The target is 60S ribosomal protein L22 from Candidatus Bathyarchaeota.

Target sequence: MEITVDASELKDEGKEVIQGLADFMKEKTRAEVTNESNKVKVKGETITVTKKYLRVLVKKYLHKAELKEYYRVISGDEDTLKIKERKIEED

Starting nanobody, numbered sequentially along the chain: EVQLVESGGGLVQTGGSLRLSCTASGSLSSLDTMGWYRQVPGTQYELVAGITSTGTTTYEDSVKGRFTISRDNAKNTLYLQMNSLKPEDTGMYYCAGHNKRIQGVSWGQGTQVTVSS

The predicted pose of the binder on its target:
């Protein structure tokens, strides 16, 4: 099973933020995790590599990185999650 | 959160048998899919065997016919019966369980299995 987390919109937060996400997901899933072109790919068995669990992990990571107020996680195409910037209404 | 504790590892000769146990601090009913992983340090983790809450099992090809996973919800325990052990079965064995309510995974601390020639 391979699930992609598209972190392209985190690009402006820095490479360390996206690599930190990859490291966090590797620690929690004990799966094979790669980070290329701001896409974090998680490949492993379905006990830990499921869309529902990975969504929870991304949300936890955004909270730990103090980014939860600025980003959210949405479902993308099959086996893809996307991190999207929250829209802030301007006065 | 459910804690998992493994036991039953040890040193055994080729062709021998071991039975691993994994006891949960809470009810196993909170864990929908459970499994046994193994790792030789410095390598990737390998799912050896898995079992769903309905009893459906899966096995890694190299252990089929030799290993049997089972779960006893009344005893809050997951088992791995390992027969006809080979040196390549050597590694640290971890119990894992997925919690369907919170979408979390619990891991044990591991039990060492060493199979000598």

Every structure and outcome here comes from prediction, and no affinity has been measured.

The first design combines Arg101 to Lys with Gly104 to Ser, both in the binder's CDR3 loop, and ranks far higher than the starting sequence. Position 101 has no steady target contact before or after, and position 104 still only grazes target Tyr53. Nearby, however, binder His98 gains a hydrogen bond to the backbone of target Ile47, and binder Gln103 gains packing against Tyr53. The loop may have settled into a better shape, though neither replacement can be credited alone. Both carry forward into the parent sequence.

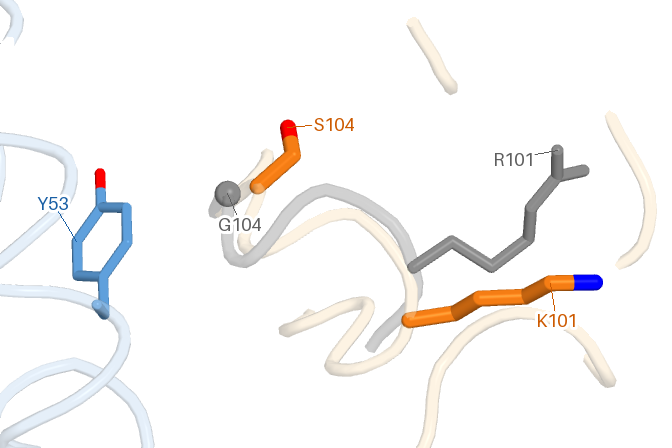
Arg101 to Lys and Gly104 to Ser with target Tyr53, showing old side chains in gray, new ones in orange and the target in blue. Only one of the repeated predictions is pictured each time, with dashes for its possible hydrogen bonds; the text counts only contacts that most of the models share.

Gly35 to Asn, in CDR1, is predicted to weaken binding sharply. Either residue only brushes target Ile47, but the surroundings change. Binder Tyr37 and Gln44 find new contacts, while binder Leu47 leaves target Glu45 and Ile47, and His98 loses its hydrogen bond. A side chain here may force the target to sit differently.

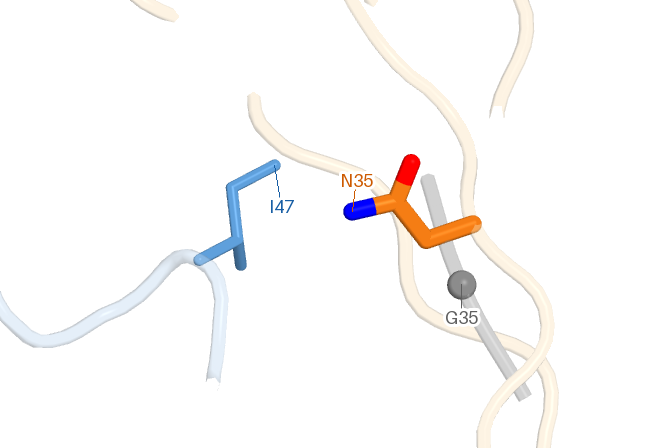
Gly35 to Asn with target Ile47.

Pairing Gln103 to Glu with Val105 to Trp in CDR3 scores far below the parent sequence. Gln103 had packed against target Lys52, Tyr53 and Val56 and hydrogen-bonded to the Tyr53 backbone, while Val105 rested on target Thr48 and Tyr53. The new design has no reliably predicted binding arrangement, so the added charge and added bulk cannot be judged separately.

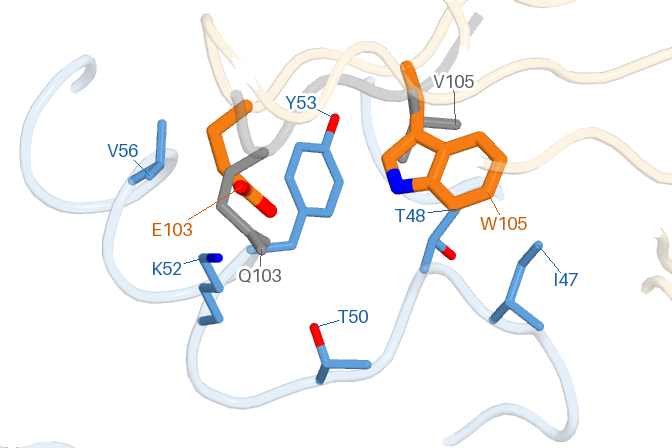
Gln103 to Glu and Val105 to Trp with target Ile47, Thr48, Thr50, Lys52, Tyr53 and Val56.

Val105 to Leu is expected to reduce affinity substantially. Leucine keeps the packing on target Thr48 and Tyr53, but binder Leu47 and His98 both lose their hold on target Ile47, hydrogen bond included. The longer side chain may push the neighboring surfaces apart.

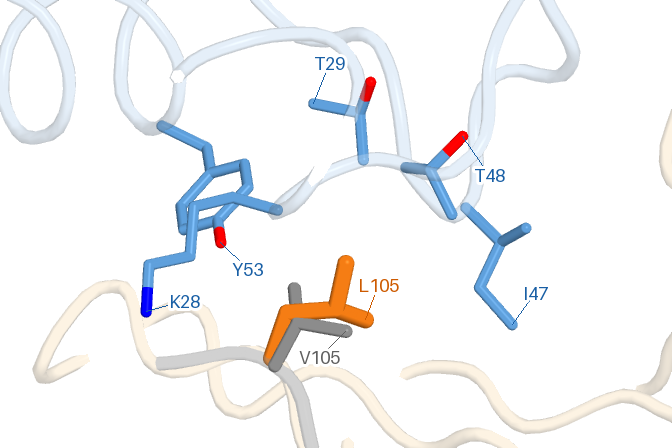
Val105 to Leu with target Lys28, Thr29, Ile47, Thr48 and Tyr53.

With Val105 to Ile, the design ranks lower. Isoleucine touches the same target residues, Thr48 and Tyr53, so the contacts do not explain the drop. It shares valine's branching near the backbone, which might be why it costs less than leucine.

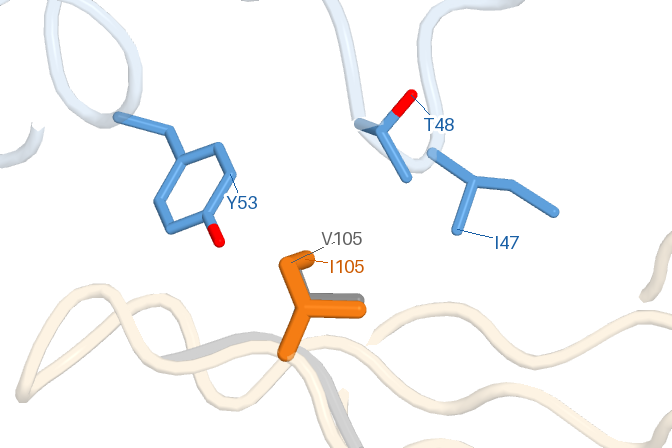
Val105 to Ile with target Ile47, Thr48 and Tyr53.

Gln103 to His is predicted to weaken binding. Histidine keeps the packing against target Lys52 but gives up Tyr53, Val56 and the backbone hydrogen bond. Binder His98 also loses its bond to target Ile47, although binder Tyr94 gains contact with target Arg30. A rigid ring probably cannot follow this helix as flexible glutamine does.

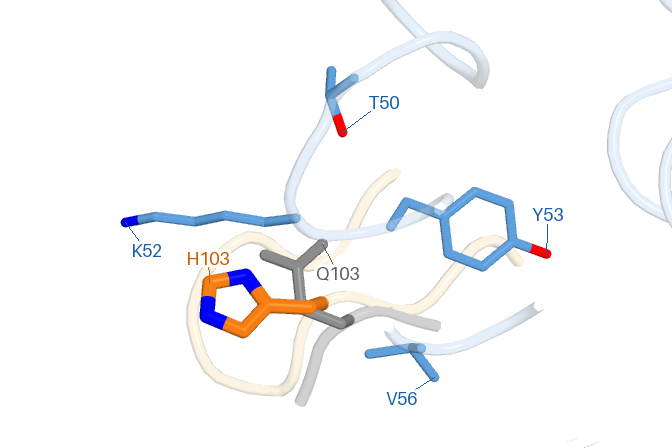
Gln103 to His with target Thr50, Lys52, Tyr53 and Val56.

His98 to Asn, in CDR3, is expected to enhance affinity. Both residues pack on target Ile47 and hydrogen-bond to its backbone, so no new contact accounts for the gain. The smaller amide may simply make that bond with an easier fit. Asn98 joins the parent sequence.

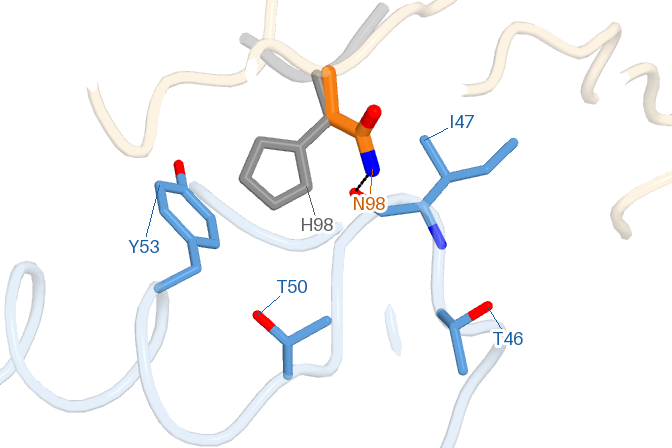
His98 to Asn with target Thr46, Ile47, Thr50 and Tyr53.

Thr33 to Asn in CDR1, together with Ser104 to Asn in CDR3, scores below the parent sequence. Threonine had packed on target Ile47, whereas Asn33 only skims Thr46 and Ile47. Position 104 stays marginal to target Tyr53, but its neighbor Gln103 loses its hydrogen bond to that residue's backbone. Either replacement could be responsible.

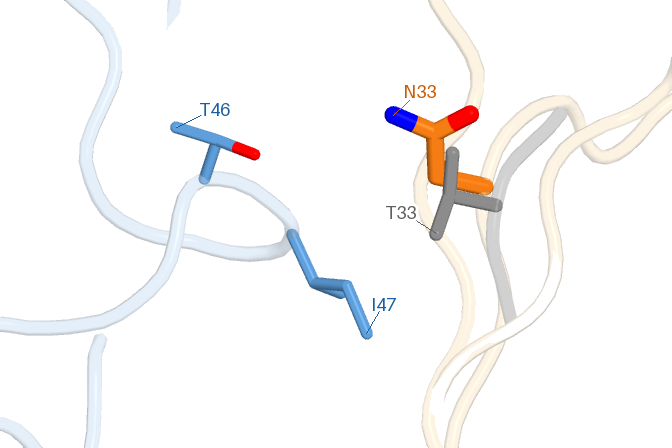
Thr33 to Asn with target Thr46 and Ile47.

Thr33 to Gln is predicted to strengthen binding. Glutamine keeps the packing on target Ile47 and adds both packing and a hydrogen bond with target Thr46. One carbon longer than asparagine, it seems able to lie along this loop and still deliver its amide to a polar partner. The parent sequence takes on Gln33.

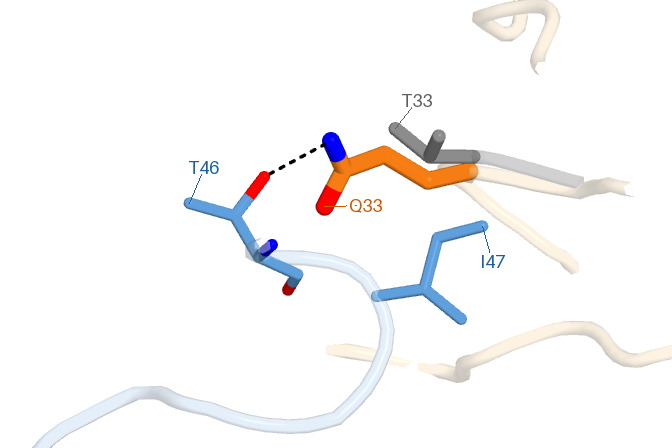
Thr33 to Gln with target Thr46 and Ile47.

Gly97 to Asn, in CDR3, ranks far lower. Glycine lightly touches target Ile47, and asparagine makes no steady target contact. So small a loss hardly explains the result, but the loop may need glycine's compactness or backbone freedom next to Asn98.

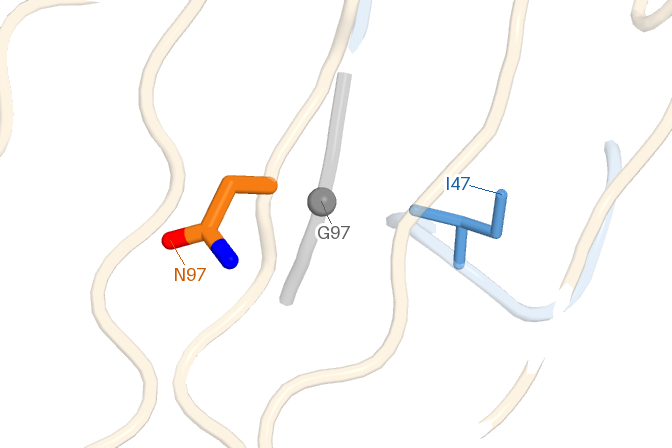
Gly97 to Asn with target Ile47.

Combining Gly35 to Ser with Asn98 to Val is expected to reduce affinity greatly. Position 35 still just grazes target Ile47. Valine packs on that residue, but its side chain cannot hydrogen-bond, and the link to the backbone disappears. Also gone are binder Gln33's bond to target Thr46, binder Leu47's packing on Ile47 and binder Trp107's packing on target Thr48. This design alone cannot apportion the loss.

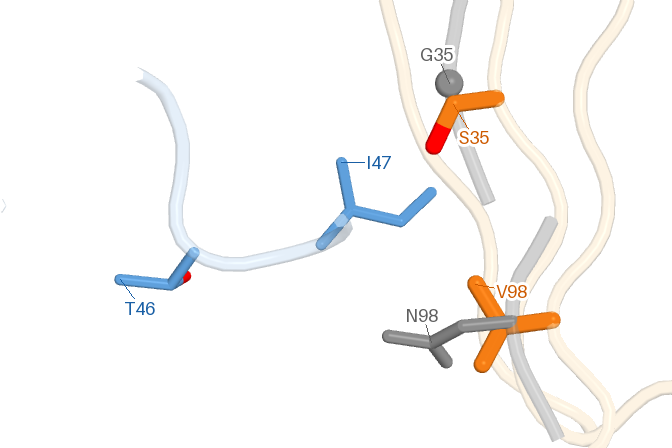
Gly35 to Ser and Asn98 to Val with target Thr46 and Ile47.

Asn98 to Ile scores far below the parent sequence. Isoleucine packs on target Ile47 without bonding to its backbone. Binder Tyr37 picks up such a bond, among other new contacts, but binder Gln33 loses its bond to target Thr46 and binder Leu47 parts from target Glu45 and Ile47. Hydrophobic contact at position 98 appears to be a poor substitute for a polar anchor.

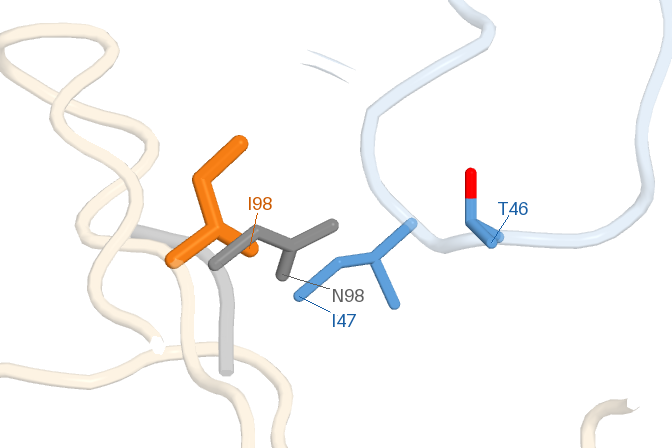
Asn98 to Ile with target Thr46 and Ile47.

A design with Gln33 to Gly and Ser104 to Lys ranks far lower. It removes the side chain that engaged target Thr46 and Ile47, and puts a long, charged one where serine brushed target Tyr53. The prediction settles on no dependable arrangement, leaving each replacement's role unclear.

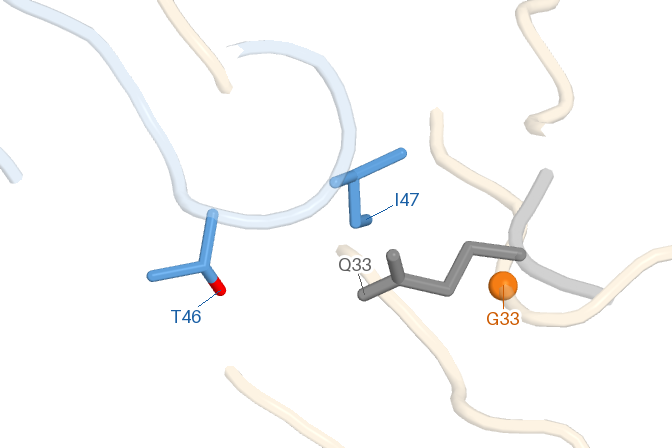
Gln33 to Gly with target Thr46 and Ile47.

On its own, Asn98 to Val is predicted to weaken binding, though less than when paired with Ser35. As with isoleucine, packing on target Ile47 survives while two hydrogen bonds vanish: the one to its backbone and the one from binder Gln33 to target Thr46. Asn98 may therefore help hold this loop where Gln33 can reach it.

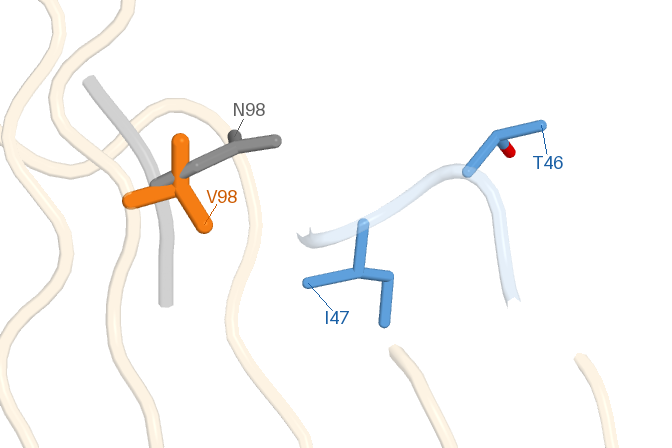
Asn98 to Val with target Thr46 and Ile47.

Val105 to Ala scores far below the parent sequence. Alanine still meets target Tyr53 but no longer reaches Thr48. Binder Asn98 gains a bond to the backbone of target Thr46, yet binder Gln33 and Leu47 lose their packing on target Ile47, and Gln103 loses its bond to Tyr53. With both larger and smaller residues ranking lower, this site seems closely matched to valine.

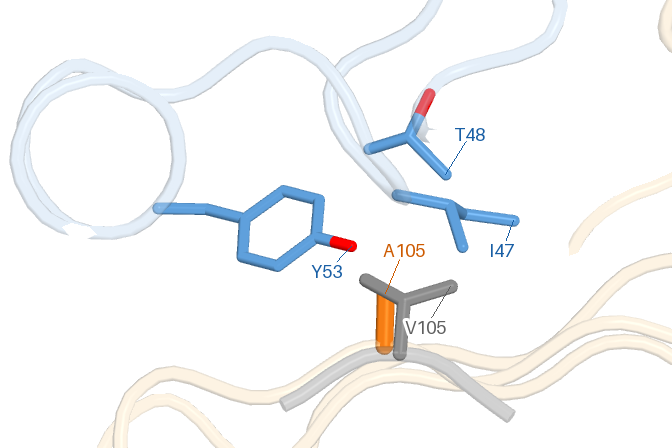
Val105 to Ala with target Ile47, Thr48 and Tyr53.

Gly35 to Ser alone is expected to cause a large drop in affinity. Serine, like glycine, has only a glancing contact with target Ile47. As with asparagine here, binder Tyr37 engages target Thr46 and Ile47, while binder Leu47 and position 98 lose their packing and hydrogen bond, respectively, with Ile47. Gln33's bond to Thr46 goes too. Even a small side chain seems enough to shift the interface.

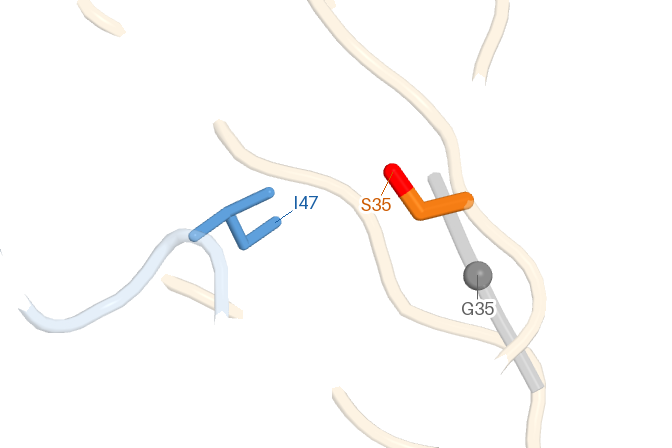
Gly35 to Ser with target Ile47.

The best design carries Thr33 to Gln, His98 to Asn, Arg101 to Lys and Gly104 to Ser. It ranks far above the start, with a confidently predicted interface.

Its sequence: EVQLVESGGGLVQTGGSLRLSCTASGSLSSLDQMGWYRQVPGTQYELVAGITSTGTTTYEDSVKGRFTISRDNAKNTLYLQMNSLKPEDTGMYYCAGNNKKIQSVSWGQGTQVTVSS

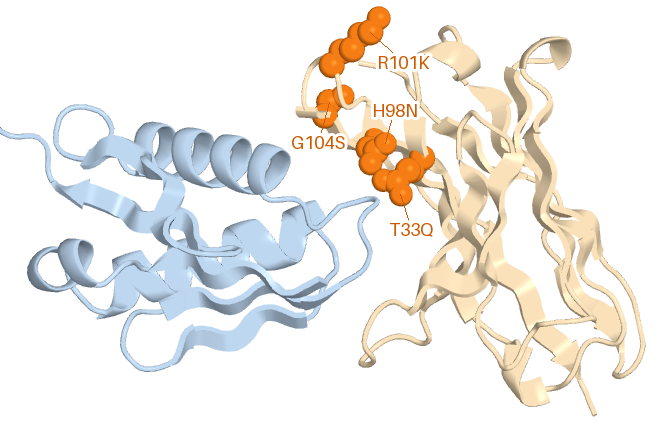
The whole final complex, with the target in pale blue, the binder in pale orange and side chains that differ from the start as orange spheres.

The predictions favor a binder that grips the target's Thr46 and Ile47 loop with neutral amides: a long one at position 33 and a short one at 98. Against the neighboring helix, they favor flexible glutamine at 103, with valine at 105 bridging target Thr48 and Tyr53. Lys101 and Ser104 are supported only as a pair.

The binder's framework completes the modelled interface, although it was never varied. Gln44 packs on target Glu32, Tyr45 on target Arg30, and Leu47 on target Glu45 and Ile47. Trp107 lies against target Arg30 and Thr48 and hydrogen-bonds to the backbone of target Lys28.

The predictions argue against adding side chains at the binder's Gly35 and Gly97, placing a hydrophobic residue at 98 or histidine at 103, and changing the size of Val105.